The starting design is an antibody Fv directed at a bacterial protein containing a release factor glutamine methyltransferase N-terminal domain. All structures and outcomes described here are computed predictions, not measurements.

Target: MEPIARTIQLLATRITSEGFGDDSLDLLVIAHAARDLHVNEILVQVMVDDHEPEVARERAFAVVARTICAASDRHRTLEEPVERPLVTAC

Starting design: VH: EVQLVQSGAEVKKPGSSVKVSCKASGGTFSNYIFSWVRQAPGQGLEWMGGIFLLLDLINYAQKFQGRVTITADESTSTAYMELSSLRSEDTAVYYCARRLTHTPLFDIWGQGTLVTVSS VL: NFMLTQPHSVSESPGKTVTISCTRSSGDIGKSYVYWYQQRPGSAPTTVIYRNSNRPSGVPDRFSGSIDSSSNSASLTISGLKTEDEADYYCQSYSKSTTDVVFGGGTKLTVL

Here is the predicted structure of the unmutated complex.
């Protein structure tokens, strides 16, 4: 599992159960990867900003995580369709 | 150059509904938060709710929960606010305001829509 | 949830400096952004400060915003007052947990 995918999986689990904590370093790593993939900058900015409302940050994270995980799947394999929640499919 | 243009003034009877439109120009419509704020004569600003299309988020002030509906139509770049079961206390100027959350671009406000509720 | 308290009115002479306070009743004001709006009679509000201290394009640099964590308050400071600054001023913030938006009660600025 790529380090970014591990980071996403761990954060997704915690955010789903407890919401955002002080995850700034992990979120910066995810933000960098998202920017390399040209994710909408608004989503990245909302995700990393601890002034933004929690529900907005959670939804922005989900979209960013899905985009990163989808890019990883395209590089690894295209012959195996997977029906799983976006964030856990990393 | 960026503008929010609202629909015209309305006179309504108690118990009816009103739907105010707010047409936006410039930028990507879904990138913004559109808020609805009203101001009764001689009073301050009162938030009613908002919509953040990019995240599929809609939030309403508790005072208006159940009476207000906020929607948007991306194809026409127009946000809407509908207030039902109108009362005389709902007489106010209704503003829409647009805000980009992550850039130095500032919020802009519509010109306001006077809704008069009279029996 | 919380309230934002502003003075009802302030006055000062042209060329002087005025500060309008905005005190948050509960929760840390530094955890959410504060916005400031100017409203002249008969006109829509306009934003003069966003995200605590930033000025939109076209707003003079004599308008400034700040946060004071020790008093749990925000301030709008207007230096070099002009008669055109006479208006109502509103602060605005929000709840991170509920996304509720709250306006202050407004401050009437008179320039004498």
């Amino acid at each position: 599992m790529e380090p970014i995918a591990r980071t996403i999986q761990l954060l997704a689990t915690r955010i789903t159960s407890e919401g955002f904590g002080d995850d700034s370093l992990d979120l910066l790593v995810i933000a960098h990867a998202a920017r390399d993939l040209h994710v909408n900058e608004i989503l990245v900015q909302v995700m990393v900003d601890d002034h933004e409302p929690e529900v907005a940050r959670e939804r922005a994270f989900a979209v960013v995580a899905r985009t990163i995980c989808a890019a990883s799947d395209r590089h690894r394999t295209l012959e195996e369709p997977v029906e799983r929640p976006l964030v856990t499919a990393c | 150059e960026v503008q929010l243009v609202q629909s015209g003034a309305e006179v309504k009877k108690p118990g009816s509904s009103v739907k105010v439109s707010c047409k936006a120009s410039g930028g990507t419509f879904s990138n913004y938060i559109f808020s609805w704020v009203r101001q009764a004569p001689g009073q301050g600003l009162e938030w009613m709710g908002g919509i953040f299309l990019l995240l599929d988020l809609i939030n309403y002030a508790q005072k208006f929960q159940g009476r207000v509906t906020i929607t948007a139509d991306e194809s026409t770049s127009t946000a809407y606010m509908e207030l039902s079961s109108l009362r005389s206390e709902d007489t106010a100027v209704y503003y829409c305001a647009r805000r980009l959350t992550h850039t130095p671009l500032f919020d802009i406000w519509g010109q306001g829509t006077l809704v008069t509720v009279s029996s | 949830n919380f309230m934002l308290t502003q003075p009802h009115s302030v006055s000062e002479s042209p060329g002087k400096t005025v500060t309008i306070s905005c005190t948050r009743s509960s929760g840390d004001i530094g955890k959410s952004y504060v916005y400031w709006y100017q409203q002249r009679p008969g006109s829509a509000p306009t934003t003069v400060i966003y995200r605590n201290s930033n000025r939109p394009s076209g707003v003079p640099d004599r308008f400034s915003g700040s946060i004071d964590s020790s008093s749990n308050s925000a301030s709008l400071t207007i230096s070099g007052l002009k008669t055109e600054d006479e208006a109502d001023y509103y602060c605005q913030s929000y709840s991170k947990s509920t996304t509720d938006v709250v306006f202050g009660g407004g401050t009437k600025l008179t320039v004498l």

Numbering runs sequentially along each chain. Binder residues are labelled heavy or light, and unlabelled residues belong to the target.

The heavy chain covers a helical surface. In CDR-H2, heavy L54, L55 and L57 lie against target I42, L43, V55, A56, R59 and A60, while heavy N31, L100 and H102 gather around target I42. The light chain meets the target loop from D49 to P53, where light Y33, Y94 and K96 form hydrogen bonds and light R51 forms a salt bridge.

## Variant 1: heavy F52N, light T99P

Heavy F52 grazes target I42 and V46, and light T99 rests on P53. The changes probably leave the binder holding the target about as tightly as before. Neither new residue keeps a steady contact, and heavy L55 loses L43, suggesting that these contacts contribute little here. The starting design remains the current lead.

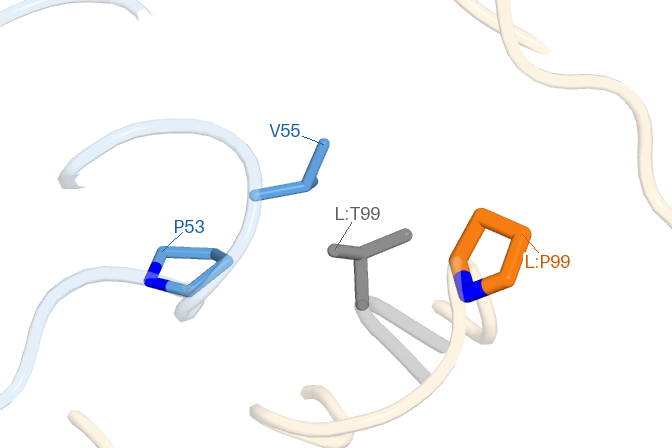
Light T99P beside target P53 and V55, with the old side chain in gray, the new one in orange and target residues in blue. In every panel, a dashed line is a polar contact in that particular model; the text goes by what most predictions agree on, which may be fewer bonds.

## Variant 2: light S32K, light R51K

Light S32 only brushes H51, whereas light R51 pairs with the charge of E52. The predicted call is greatly reduced binding. The variant cannot be placed on the target with confidence, so contacts offer no explanation and neither lysine can be singled out.

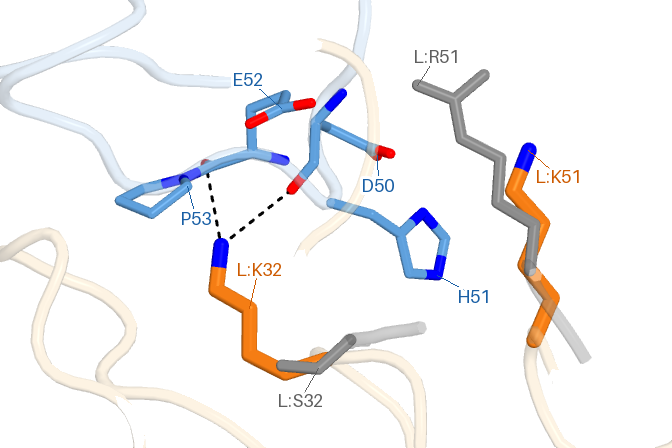
Light S32K and light R51K with target D50, H51, E52 and P53.

## Variant 3: heavy F52L, heavy L57Q

Heavy F52 has marginal contact with I42 and V46, and heavy L57 lies against V55, A56 and R59. The bottom line is much poorer predicted binding. No reliable pose emerges. Since heavy F52 is replaced without evident cost in variant 1, the likelier cause is the polar glutamine facing a largely nonpolar patch.

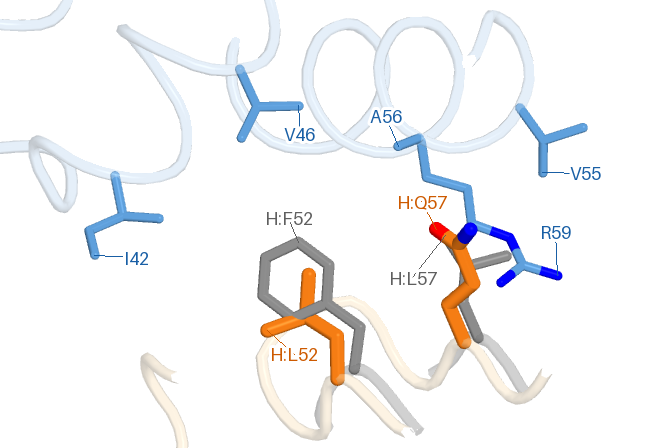
Heavy L57Q and heavy F52L with target I42, V46, V55, A56 and R59.

## Variant 4: heavy L55H, light Y33F

Heavy L55 nestles among L43, A56, R59 and A60, with a backbone hydrogen bond to R59. Light Y33 touches D49 and H51 and hydrogen-bonds to D49. With both changes, the modelled hold on the target is far looser. The binding pose is uncertain. A polar histidine may suit the leucine's hydrophobic site poorly, although the tyrosine hydroxyl is removed at the same time.

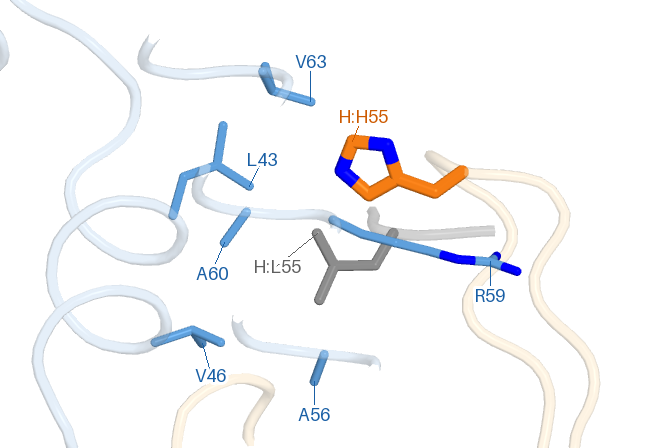
Heavy L55H, laid onto the earlier design's pose, with target L43, V46, A56, R59, A60 and V63.

## Variant 5: heavy T101S, light S32G

Heavy T101 skims I42, V46 and E52, and light S32 skims H51. As a result of the changes, predicted affinity is neither appreciably gained nor lost. Heavy S101 still grazes V46 and E52, and light G32 stays beside H51. Trimming such loosely engaged side chains apparently costs little, and the current lead stands.

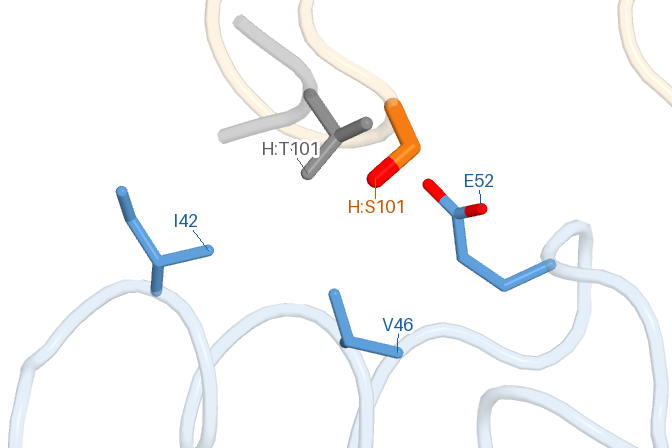
Heavy T101S with target I42, V46 and E52.

## Variant 6: light R51N, light S97R

Light R51 forms the salt bridge to E52, while light S97 in CDR-L3 has no lasting contact. The pair is predicted to leave the binder gripping the target more tightly, and it is carried forward as the current lead.

Light N51 gives up the salt bridge, but the backbone of light R97 hydrogen-bonds to the backbones of E54 and V55. Heavy T101 settles against E52, and light K96 stops leaning on H51. The new backbone pairing plausibly outweighs the lost charge pair, though neither change is tested alone.

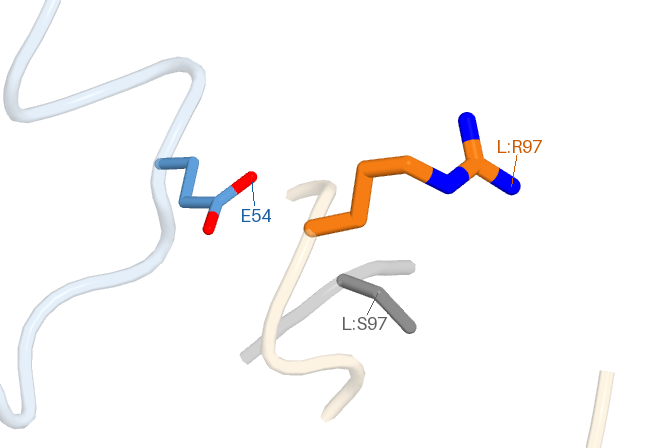
Light S97R with target E54.

## Variant 7: heavy N31G, heavy D56E

Heavy N31 in CDR-H1 hydrogen-bonds to N40 and touches I42, and heavy D56 bonds to R59 through its backbone. The prediction for this pair is reduced binding. Heavy E56 keeps the backbone bond, but heavy G31 loses N40 and hardly reaches I42, which heavy L100 also releases. The likely cost is that glycine has no side chain to cover this edge of the site.

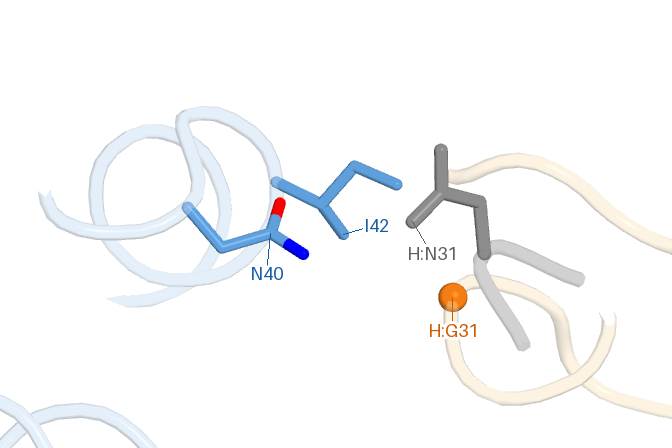
Heavy N31G with target N40 and I42.

## Variant 8: heavy L55W, heavy L57W

In the current lead, heavy L55 contacts A56, R59 and A60, and heavy L57 contacts V55 and A56. The net result is far poorer computed binding. Heavy W55 reaches L43, V46, R59 and A60 and bonds to the A56 backbone, while heavy W57 lies on V55 and R59. However, heavy D56 loses its bond to R59, and heavy T101 leaves E52. The large rings may win their own contacts by displacing their neighbours.

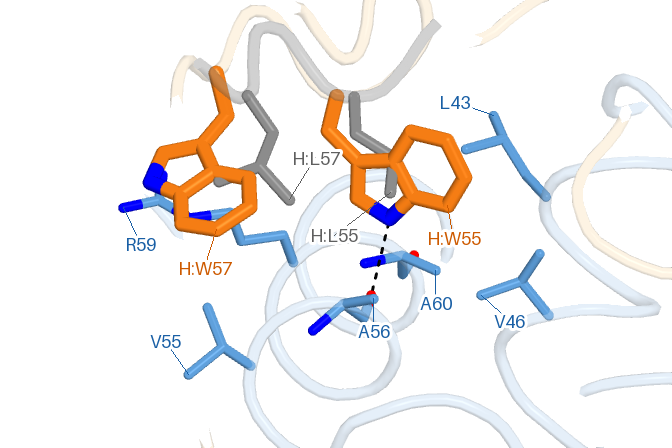
Heavy L55W and heavy L57W with target L43, V46, V55, A56, R59 and A60.

## Variant 9: light R97N, light T99P

Light R97 pairs with the backbones of E54 and V55, and light T99 sits on P53. The expected effect is a looser hold on the target. Neither replacement makes a steady contact, although light K96 regains H51. Because the proline is tolerated in variant 1, loss of the backbone pairing is the more probable cause.

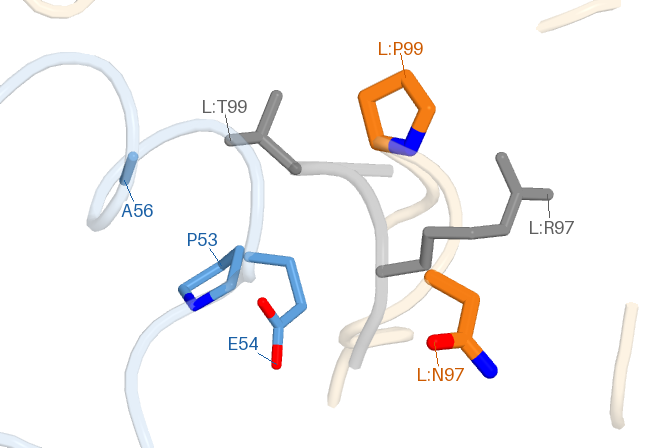
Light R97N and light T99P with target P53, E54 and A56.

## Variant 10: heavy T101K, light Y33L

Heavy T101 lies against V46 and E52, and light Y33 against H51. Predicted affinity is essentially unchanged by the pair, which is not kept. Heavy K101 forms a salt bridge with D49 and still touches E52, and light L33 retains H51. The new bridge may be offset by the loss of the V46 contact and of the backbone bond from light R97 to E54.

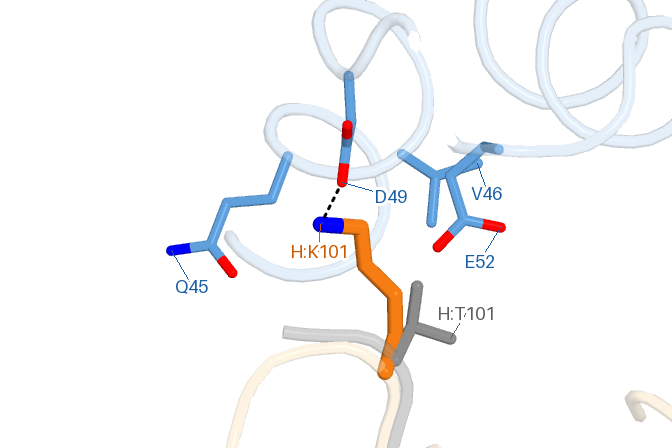
Heavy T101K with target Q45, V46, D49 and E52.

## Variant 11: heavy N31H, light T98Y

Heavy N31 engages N40 and I42, while light T98 scarcely reaches P53 and V55. These changes are predicted to leave the binder less tightly bound. Heavy H31 preserves both of the asparagine's contacts, and light Y98 rests on V55, but heavy L100 slips off I42. That loss, shared with variant 7, may matter, as the contacts at the changed positions do not explain the decline.

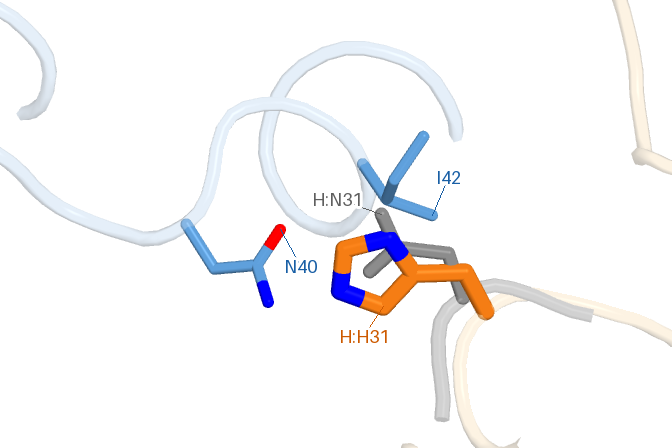
Heavy N31H with target N40 and I42.

## Variant 12: light Y33Q, light R97L

Light Y33 touches H51, and light R97 makes its backbone bonds to E54 and V55. The computed call is weaker binding. Light Q33 keeps H51 and light K96 regains it, but light L97 merely brushes E54 and V55. Serine, asparagine and leucine all lack the backbone pairing, which suggests that the arginine side chain helps position the loop.

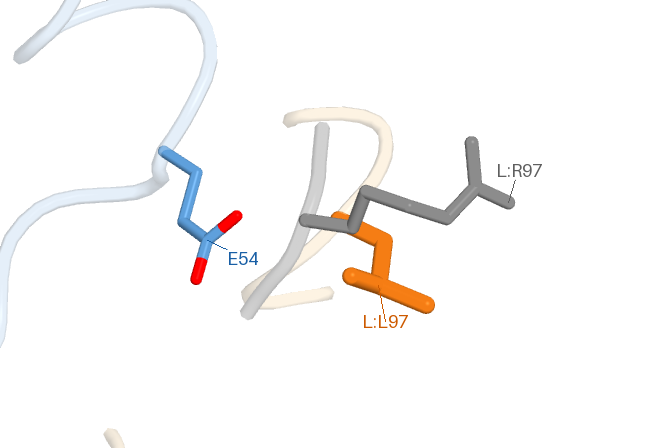
Light R97L with target E54.

## Variant 13: light Y94S, light T98V

Light Y94 hydrogen-bonds to the H51 backbone and leans on P53, and light T98 grazes P53 and V55. On balance, predicted binding is about the same, and the current lead stays. Light S94 loses the bond and most of the P53 contact, light V98 remains peripheral, and light Y33 picks up D49. Either the replaced tyrosine contributes little or that new contact compensates.

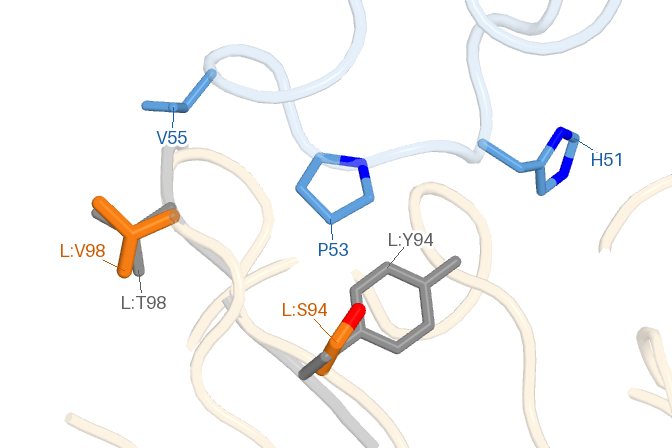
Light Y94S and light T98V with target H51, P53 and V55.

## Variant 14: heavy L55F, heavy D56Y

Heavy L55 fits against A56, R59 and A60, and both it and heavy D56 bond to R59 through their backbones. The binder's modelled hold becomes much looser. Heavy F55 trades A56 for L43 and V46, and heavy F52 gains A56. Heavy Y56 loses its bond to R59, and heavy L100 loses I42. As in variant 8, aromatic bulk seems to unsettle CDR-H2, though either change could be responsible.

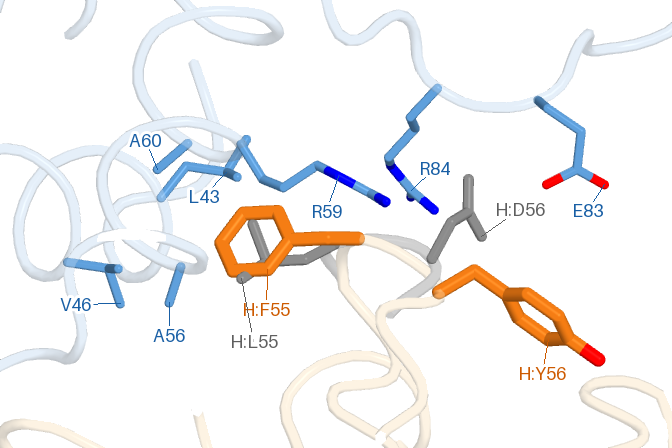
Heavy L55F and heavy D56Y with target residues including L43, V46, A56, R59 and A60.

## Variant 15: heavy L105P, light D100L

Neither heavy L105 in CDR-H3 nor light D100 in CDR-L3 contacts the target steadily. With these changes, predicted affinity is gained, and the variant becomes the current lead.

The new residues also stay off the target, but nearby contacts shift. Heavy H102 leaves Q45, rests on P53 and bonds to E52 through its own backbone. Heavy T103 hydrogen-bonds to D49, while heavy T101 stops pressing on E52. The effect appears indirect, perhaps because proline restricts the shape of CDR-H3 or because removing a charge alters how the loops meet.

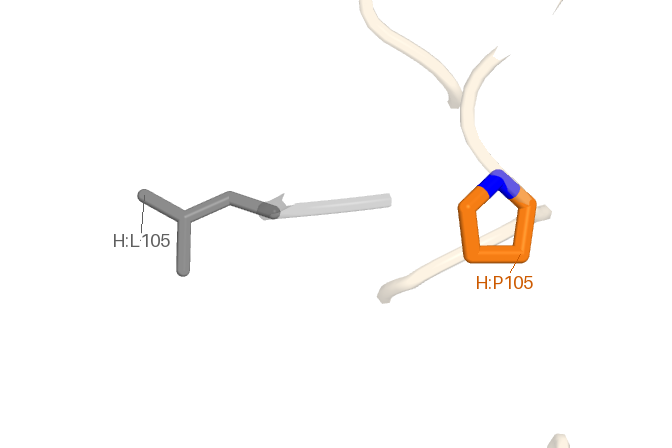
Heavy L105P, with the old binder laid onto the new pose and no target residue close enough to draw.

## Variant 16: heavy P104N, light T99P

Heavy P104 has no stable target contact, and light T99 rests on P53. The pair is expected to leave the binder more tightly bound, and both changes are kept. Heavy N104 remains off the target, and light P99 holds P53. Heavy T103 now also lies against D49, and light R97 against V55, while heavy L55 loses L43. The same light-chain proline misses P53 in variants 1 and 9, so any benefit from it probably depends on the surrounding loops.

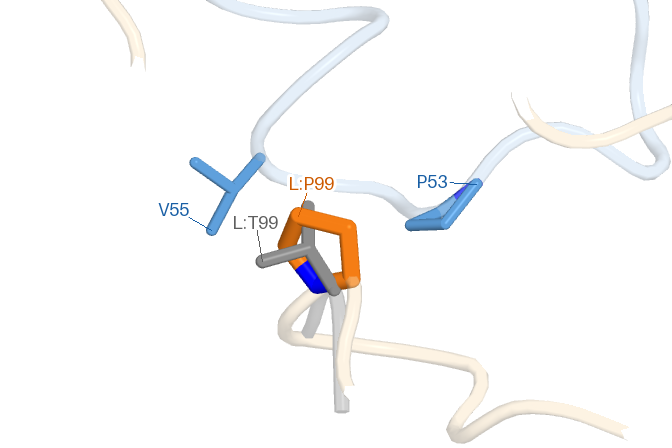
Light T99P with target P53 and V55.

## The final design and what the target favors

Variant 16 is the best design overall, with a confidently modelled interface and far stronger predicted binding than the start. It carries heavy P104N and L105P, and light R51N, S97R, T99P and D100L.

Final design: VH: EVQLVQSGAEVKKPGSSVKVSCKASGGTFSNYIFSWVRQAPGQGLEWMGGIFLLLDLINYAQKFQGRVTITADESTSTAYMELSSLRSEDTAVYYCARRLTHTNPFDIWGQGTLVTVSS VL: NFMLTQPHSVSESPGKTVTISCTRSSGDIGKSYVYWYQQRPGSAPTTVIYNNSNRPSGVPDRFSGSIDSSSNSASLTISGLKTEDEADYYCQSYSKRTPLVVFGGGTKLTVL

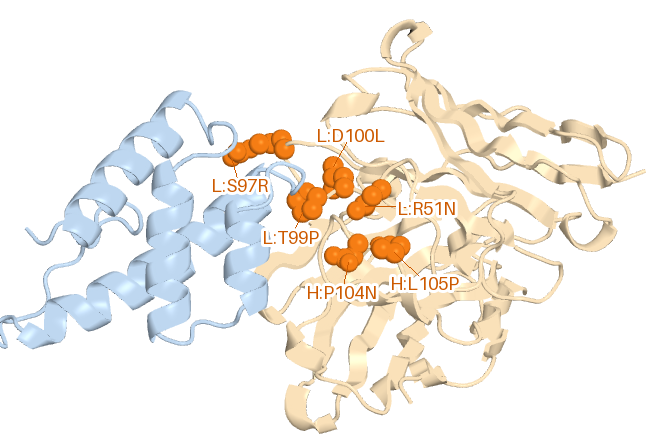
The final complex, with the target in pale blue, the binder in pale orange and side chains that differ from the start as orange spheres.

On the target's helical surface, the predictions favor medium-sized aliphatic side chains. Heavy L55 and L57 cover target A56 and R59, and heavy L54 and L100, which are never varied, cover target I42. Alongside them, heavy N31 offers a small polar side chain to N40, and the backbone of heavy D56 bonds to R59.

Along the acidic stretch from D49 to E58, the predictions favor hydrogen-bonding partners and a well-placed arginine. Heavy T101, H102 and T103 bond to target E52 or D49, and light K96 and R97 pair with the target backbone. In the final model, light R97 also forms salt bridges with E54 and E58. Loop residues that never touch the target appear to help arrange these contacts.

The predictions argue against aromatic or polar replacements at heavy positions 55 and 57, and against giving up heavy N31 or light R97. Because every variant carries two changes, these single-position preferences remain inferences.